# A nanobody against 3-hydroxybutyryl-CoA dehydratase, mutant by mutant

The starting design is a 124-residue nanobody whose three CDRs lie across strands and neighboring loops of 3-hydroxybutyryl-CoA dehydratase from Eubacteriales. All structures and outcomes here are computed, and none has been checked by experiment.

Target sequence: MSLKGIVLKKMEDIKVGDVAYFSKTVTEADIMMFAQLSGDYAPQHVSAEFGKTMMYKSRIAHGMLTAGLICPVLNRLCGDGSVTYSQEIKFKSAVLLNDTVTVRGEVVELIPEENKVKIDVVCRKQGTGPEDRPLILAAFVQKLEITSLDV

Starting nanobody: EVQLVESGGGLVQPGGSLRLSCAASGFKVTYTYMSWVRQAPGKGLEWIGRINGSGSTKYNPSLKSLVTISRDNSKNTLYLQMNSLRAEDTATYYCAKAEKRDSDYGYHYYFDYWGQGTTVTVSS

Backbone model:
Amino acid sequence: MSLKGIVLKKMEDIKVGDVAYFSKTVTEADIMMFAQLSGDYAPQHVSAEFGKTMMYKSRIAHGMLTAGLICPVLNRLCGDGSVTYSQEIKFKSAVLLNDTVTVRGEVVELIPEENKVKIDVVCRKQGTGPEDRPLILAAFVQKLEITSLDV
Amino acid sequence: EVQLVESGGGLVQPGGSLRLSCAASGFKVTYTYMSWVRQAPGKGLEWIGRINGSGSTKYNPSLKSLVTISRDNSKNTLYLQMNSLRAEDTATYYCAKAEKRDSDYGYHYYFDYWGQGTTVTVSS
């Protein structure tokens, strides 16, 4: 019996140079939901009046909320059965309320003997390109834990 | 152990053509970005181009018309075809296993393993 909608990948299905994208506008609802989920109610995230005092004159998203937007890209590249083995994340610029974040992930190396895949990730704000400072630079190592369904 | 061995260098006359080879061992050339780089005598390193796992290539714009990178996956071997060679193409040519990393303003290739190189001399 198969589970429709689940996409599993084997090492042979993944190639160096594979690219995937995900894009999402970070709303007030997203920020407040993440604050409630995480317990992080710091005023730079949740207080409109405090946000007006900041350099950007806006509340900013939690860094970890924005980093979470990387996950759909990892699933697209490595399949639904992959898990993150390790990650390095650098937060380069603040994500403001109502910014649209576009994530680009690229497979940069295969490590078949460990069943692992290295993914290079960049997150960018609307209206920016490679000549602009990104929001996030990250590197992920995904391990292919589930490559087929055993029914 | 990762090893890269370049071959096919030598003396060639201006206007000539040459194909360099890079035999890889310890990994498959499809598992990473692979690149060709050269260094002319007394000069710094110059990136020639790279090939990805699907065989897609990108080149240094100044060399694009001169070179073609290809790969034979069954032999685990990279090739660099060079045409219409000039004296300024005299250099040691290296293949390298490359890691692509995004940076603040674009991306970089980091070359973690290199061959010993093969020397090409273009002269009359």

Numbering runs sequentially along each chain, without an antibody scheme. In CDR1, Tyr31 makes a main-chain hydrogen bond with target Leu110 and rests against that residue and Pro112. The nanobody's Tyr33 covers target Val16, Glu106 and Val108, hydrogen bonding to the glutamate. In CDR2, Gly53 pairs its backbone with that of target Val16.

CDR3 brings the charges. Its Lys97, Glu99 and Lys100 form salt bridges with target Glu109, Lys118 and Glu106, respectively, and its Asp104 with target Lys92 and Arg133. Its Asp102 lies against target Asp120, while its Tyr105 and Gly106 follow the target loop from Pro130 to Arg133.

Every substitution is in the nanobody. Each mutant is made from, and compared with, the best design so far, called the template.

## Mutant 1

Tyr33Leu, Gly53Pro and Asp102Asn together score far below the starting design. Leucine cannot keep the tyrosine's hydrogen bond to target Glu106, and proline constrains a backbone that was paired with target Val16. Asparagine removes a negative charge beside target Asp120, which looks harmless. The mutant cannot be placed reliably on the target, however, and the effects cannot be separated.

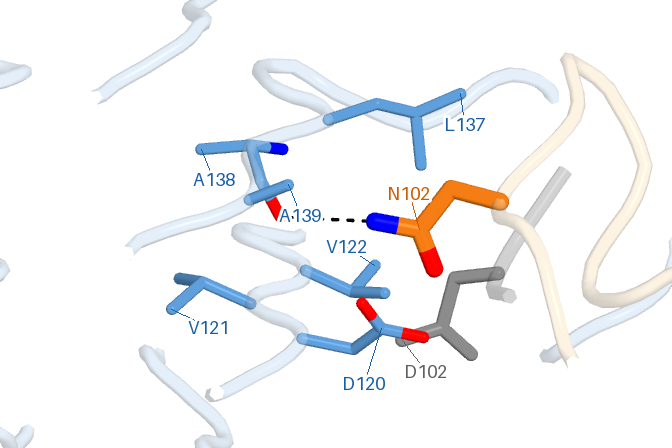
Asp102Asn near target Asp120, Val122 and Leu137, with the old side chain in gray, the new one in orange and target residues in blue. Only one of the repeated predictions is pictured each time, with dashes for its possible hydrogen bonds; a bond that most other predictions lack is treated as absent in the text.

## Mutant 2

With Gly53Asp, Glu99Met and Asp104Ser, predicted binding is much weaker. The substitutions remove the acids that paired with target Lys118, Lys92 and Arg133, and add a charged side chain where glycine approached target Val16. No dependable complex emerges, and either lost charge pairing or crowding could be responsible.

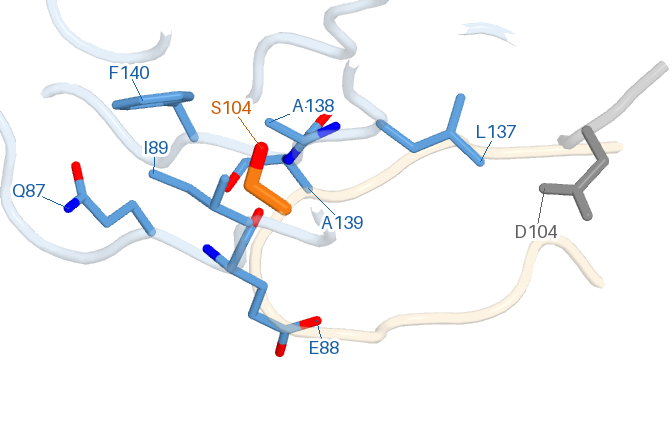
Asp104Ser, laid onto the template's pose, with target Glu88, Ile89 and Leu137.

## Mutant 3

The calculation strongly disfavors Thr30Asp, Lys97Arg and Gly106Val. In the template, Thr30 only grazes target Val16, Lys97 pairs with target Glu109, and Gly106 makes a main-chain hydrogen bond with target Pro130. Arginine keeps the charge but changes its reach, and valine may not adopt the glycine's conformation. Both explanations are conjecture, since the mutant's position is unresolved.

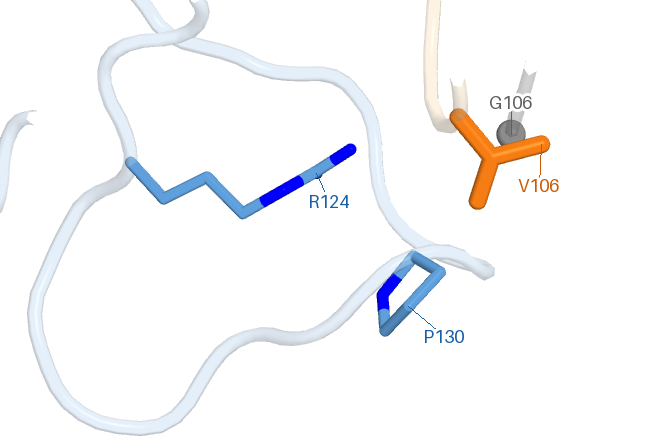
Gly106Val, superimposed on the template's pose, with target Arg124 and Pro130.

## Mutant 4

Combining Tyr33Ile, Gly53Ile and Tyr105Lys decreases predicted affinity sharply. Aromatic rings disappear from both the target's Val16 patch and its Glu131 to Arg133 stretch, while a branched side chain replaces the CDR2 glycine. The new lysine might also be repelled by target Arg133, though there is no trustworthy geometry to show it.

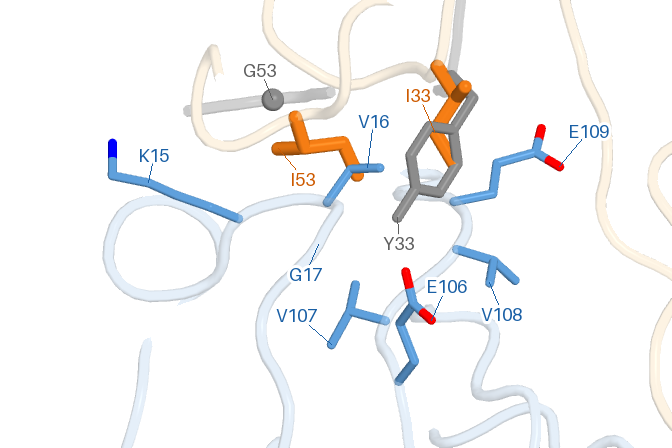
Tyr33Ile and Gly53Ile, laid onto the template's pose, with target Val16, Glu106 and Val108.

## Mutant 5

The mutant carrying Tyr31Phe, Ser54Asn and Gly106Arg is far less likely to bind, by the model. It finds no settled orientation. Phenylalanine retains the ring that meets target Leu110 and Pro112, and the nanobody's Ser54 only brushes target Lys15 and Val16. Suspicion therefore falls on replacing Gly106, as in mutant 3, but neither mutant isolates that change.

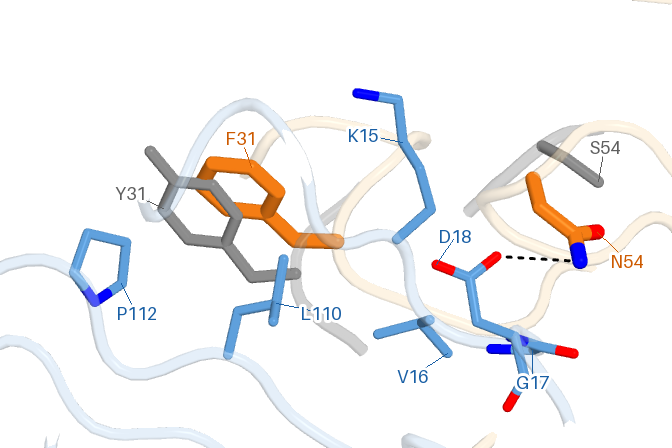
Tyr31Phe and Ser54Asn with target Lys15, Val16, Leu110 and Pro112.

## Mutant 6

Lys100Leu, Asp102Ser and Tyr109Phe score far above the starting design, and this mutant becomes the template. The nanobody's Asp102 had placed its carboxylate close to that of target Asp120. Serine keeps the backbone hydrogen bond to that residue and adds another through its hydroxyl, turning a likely repulsion into a favorable polar contact.

Leu100 gives up the salt bridge with target Glu106, avoids the like charge of target Arg104, and settles against target Val108 and Asp120. Nanobody position 109 makes no lasting contact with either ring, while nearby Tyr107 gains a hydrogen bond to target Arg104. The serine offers the most attractive explanation, but the gain belongs to the set.

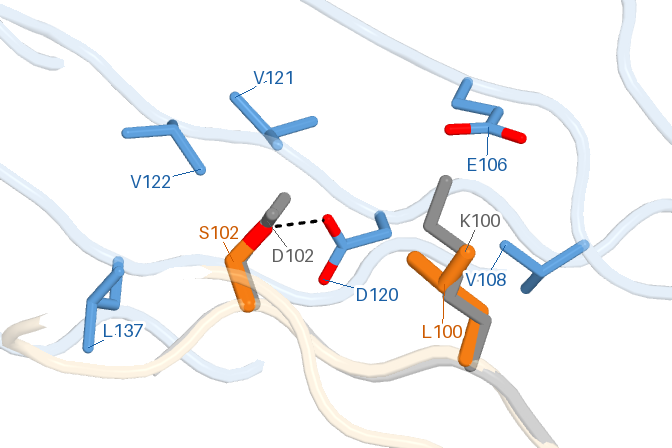
Asp102Ser and Lys100Leu with target Glu106, Val108, Asp120 and Val122.

## Mutant 7

Predicted binding becomes much weaker with Tyr31Arg, Leu100Tyr and Ser102Gly. Glycine removes the hydroxyl that bonded to target Asp120, tyrosine demands more room beside target Val108, and arginine brings charge to the nonpolar surface of target Leu110 and Pro112. Any of these could explain why the model no longer finds a convincing fit.

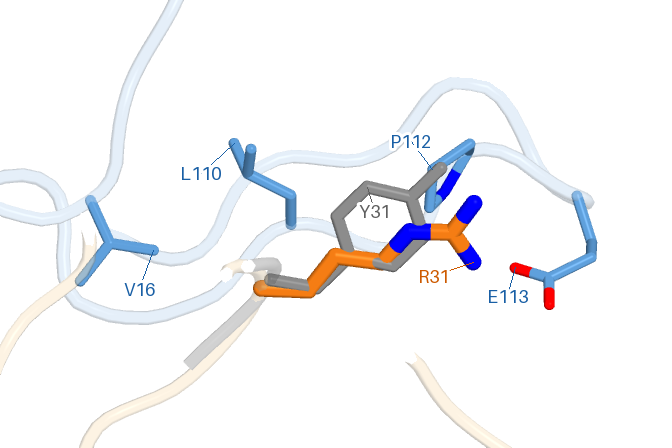
Tyr31Arg with target Leu110, Pro112 and Glu113.

## Mutant 8

Gly53Val alone is heavily disfavored by the calculation. This single substitution is enough to lose a well-defined complex. The main-chain hydrogen bond to target Val16 probably needs either a very close approach or a backbone conformation that glycine adopts easily. That would also fit the results with proline, aspartate and isoleucine here.

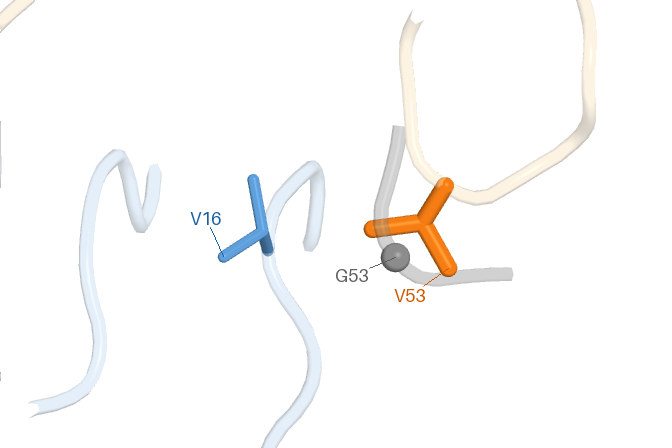
Gly53Val beside target Val16.

## Mutant 9

Tyr33Trp, Glu99Trp and Ser103Ala bring a large decrease in predicted affinity. Tryptophan at 33 stays aromatic but lacks the hydroxyl directed at target Glu106, and at 99 it trades the salt bridge with target Lys118 for considerable bulk. The nanobody's Ser103 had only marginal contact with target Leu137. The large rings are the likelier cause, although the mutant's placement is too uncertain to confirm it.

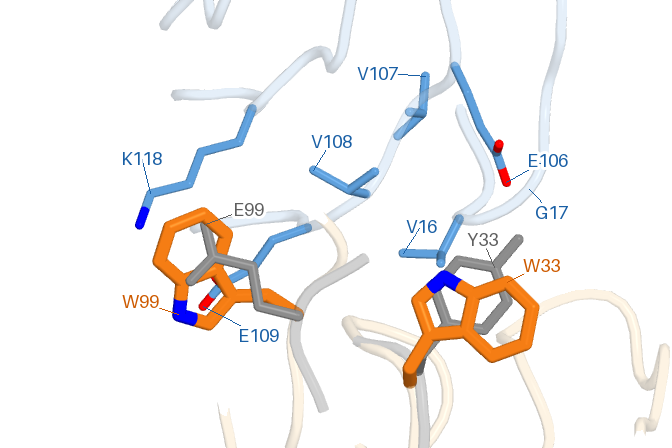
Tyr33Trp and Glu99Trp with target Val16, Glu106, Glu109 and Lys118.

## Mutant 10

On its own, Tyr33Val scores far below the template. Tyrosine lays its ring on target Val16 while hydrogen bonding to target Glu106, and with valine no credible binding mode remains. This mixed nonpolar and acidic patch seems to need both the tyrosine's shape and its polar tip, consistent with the mutants carrying leucine, isoleucine or tryptophan here.

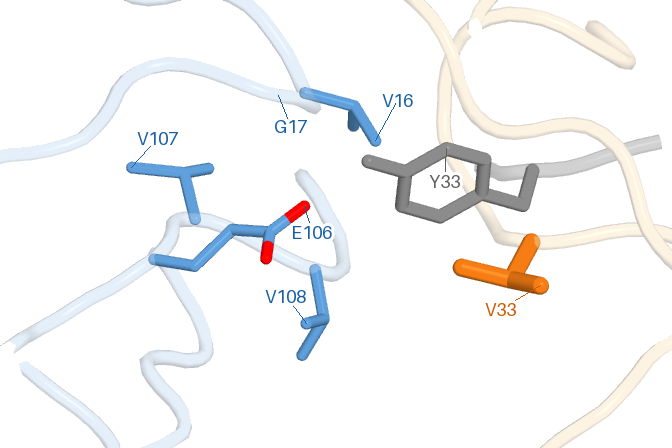
Tyr33Val with target Val16, Glu106 and Val108.

## Mutant 11

Tyr105His leaves predicted binding essentially unchanged and is not carried forward. In this template the tyrosine only skims target Pro130 and Glu131, and histidine does the same, so there is apparently little to lose. The nanobody's Asn52 picks up contact with target Gly17, without a clear net benefit.

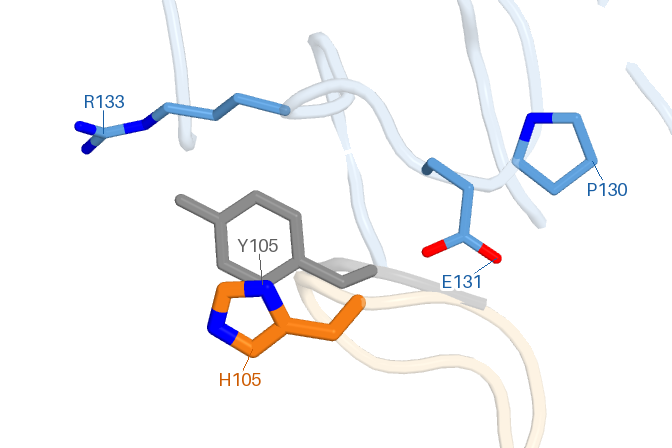
Tyr105His with target Pro130, Glu131 and Arg133.

## Mutant 12

Tyr31Asp, Gly53Leu and Leu100Lys make the nanobody much less likely to bind, by the model. Aspartate removes the ring lying on target Leu110 and Pro112, and lysine replaces the leucine against target Val108. No reliable arrangement is found. Given mutant 8, losing Gly53 could suffice, so the result says little about the other substitutions.

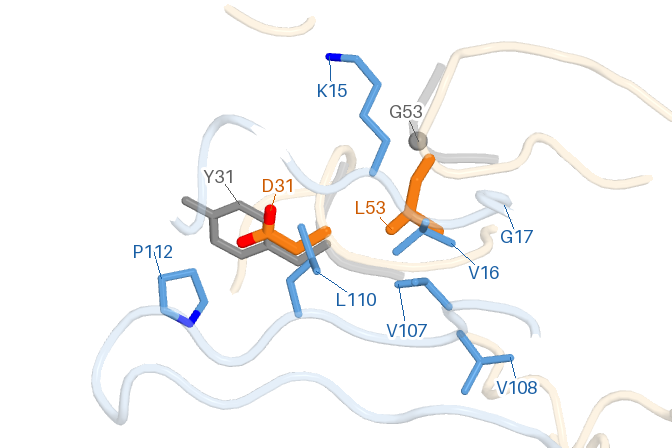
Tyr31Asp and Gly53Leu, overlaid on the template's pose, with target Val16, Leu110 and Pro112.

## Mutant 13

The combination of Tyr31Asp, Ser102Asn and Asp104Gly is strongly disfavored by the calculation. It gives up the ring against target Pro112, the hydroxyl at target Asp120 and the salt bridge to target Lys92. With so much altered and the new interface undefined, no single loss can take the blame.

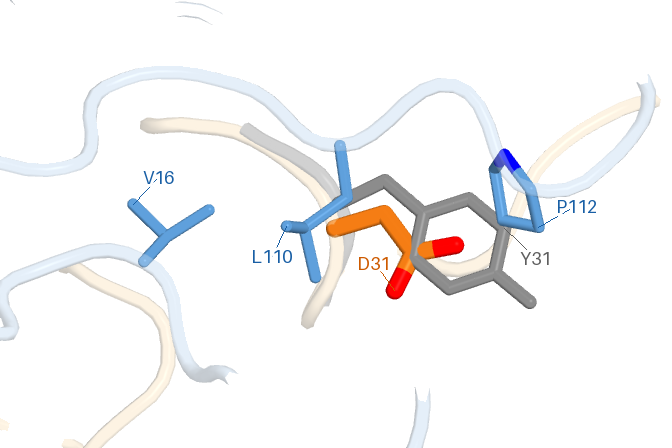
Tyr31Asp with target Val16, Leu110 and Pro112.

## Mutant 14

With Glu99Ile, predicted affinity increases, and the mutant becomes the template. The salt bridge to target Lys118 is lost, and isoleucine makes only light contact with target Val108 and Glu109. Those contacts hardly explain the gain. Perhaps removing an acid near target Glu109, and the cost of desolvating it, outweighs the ion pair. Methionine and tryptophan also removed that acid, but came with substitutions at Gly53 or Tyr33 that could have masked any benefit.

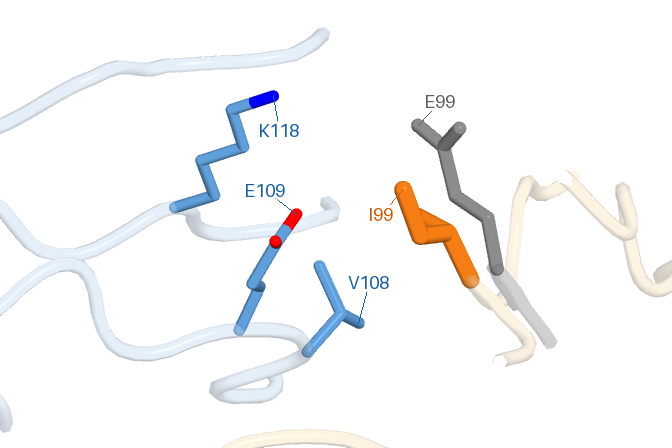
Glu99Ile with target Val108, Glu109 and Lys118.

## Mutant 15

Arg101Pro makes predicted binding far weaker. The arginine scarcely reaches target Asp120, so lost side-chain contact is an unlikely reason for the failure to dock consistently. More probably, proline's restricted backbone and missing amide hydrogen distort CDR3 between Leu100 and Ser102, which both engage the target.

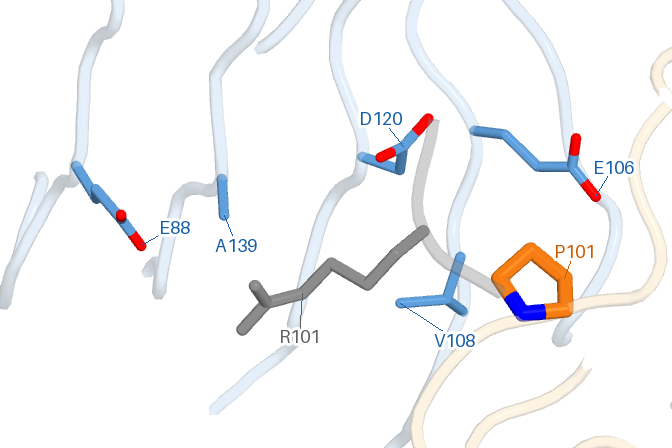
Arg101Pro, laid onto the template's pose, with target Glu88, Asp120 and Ala139.

## Mutant 16

Leu100Lys, Arg101His and Ser103Ile are favored by the calculation, and all three enter the template. Lys100 exchanges the leucine's contacts for its original packing and salt bridge with target Glu106, again near the like charge of target Arg104. His101 remains at the fringe of target Asp120, and Ile103 at the fringe of target Leu137.

The restored salt bridge is the most visible change, but its contribution is not isolated. The result does suggest that leucine was not essential to the gain in mutant 6, and that position 101 can do without arginine.

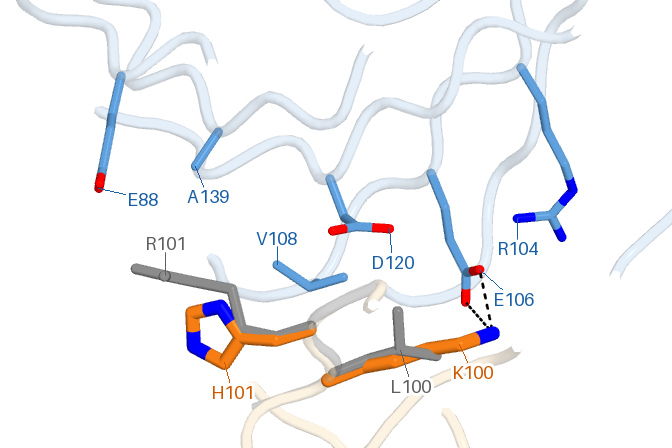
Leu100Lys and Arg101His with target Arg104, Glu106, Val108 and Asp120.

## Mutant 17

Thr32Ile, Lys100His and Tyr105Phe score far below the template. Isoleucine removes a hydroxyl from a residue lying against target Glu109. Histidine, shorter than lysine and mostly neutral, is unlikely to keep the salt bridge with target Glu106. Phenylalanine strips the polar tip from a ring that, in this template, rests along target Glu131 to Arg133. Each loss of polarity could hurt on so charged a surface, but the modelled complex is too uncertain to say which does.

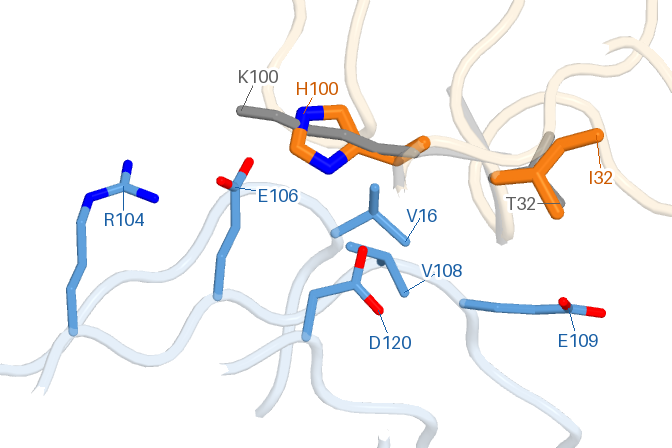
Lys100His and Thr32Ile with target Arg104, Glu106 and Glu109.

## The final design and what the target wants

Mutant 16 is the best design overall, scoring far above the start with a confidently predicted interface. It carries Asp102Ser and Tyr109Phe from mutant 6, Glu99Ile from mutant 14, and its own Arg101His and Ser103Ile. Position 100 is back to the starting lysine.

Final nanobody: EVQLVESGGGLVQPGGSLRLSCAASGFKVTYTYMSWVRQAPGKGLEWIGRINGSGSTKYNPSLKSLVTISRDNSKNTLYLQMNSLRAEDTATYYCAKAIKHSIDYGYHFYFDYWGQGTTVTVSS

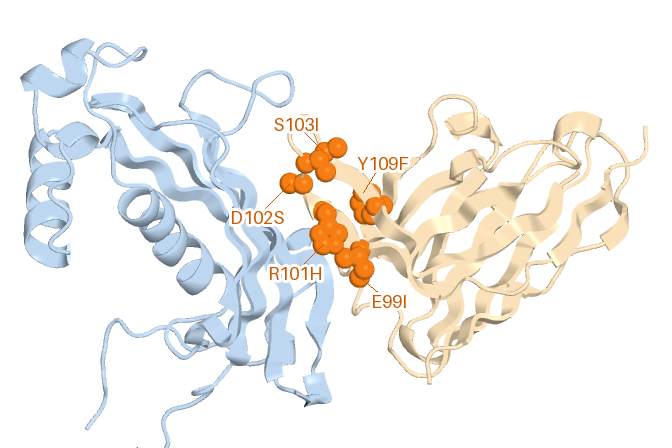
The whole final complex, with the target in pale blue, the nanobody in pale orange and the side chains that differ from the start as orange spheres.

The predictions most clearly favor keeping the nanobody's Tyr33, which spans target Val16 and Glu106, and its Gly53, which pairs with the backbone of target Val16. The best designs also retain Tyr31 against target Leu110 and Pro112, Lys97 opposite target Glu109, Asp104 opposite target Lys92, and the nanobody's Thr32 and Gly106, although these were only ever changed in combination.

Within CDR3, the predictions favor isoleucine over glutamate at 99 and, less directly, a small neutral hydrogen-bond donor at 102, facing target Asp120. Lysine and leucine both appear in favored designs at 100, and tyrosine and histidine fare alike at 105 in the one template where they are compared. The changes to avoid, by the model, are adding a side chain at 53, replacing the tyrosine at 33, introducing proline at 101 and, probably, placing acids beside the target's Glu109 and Asp120.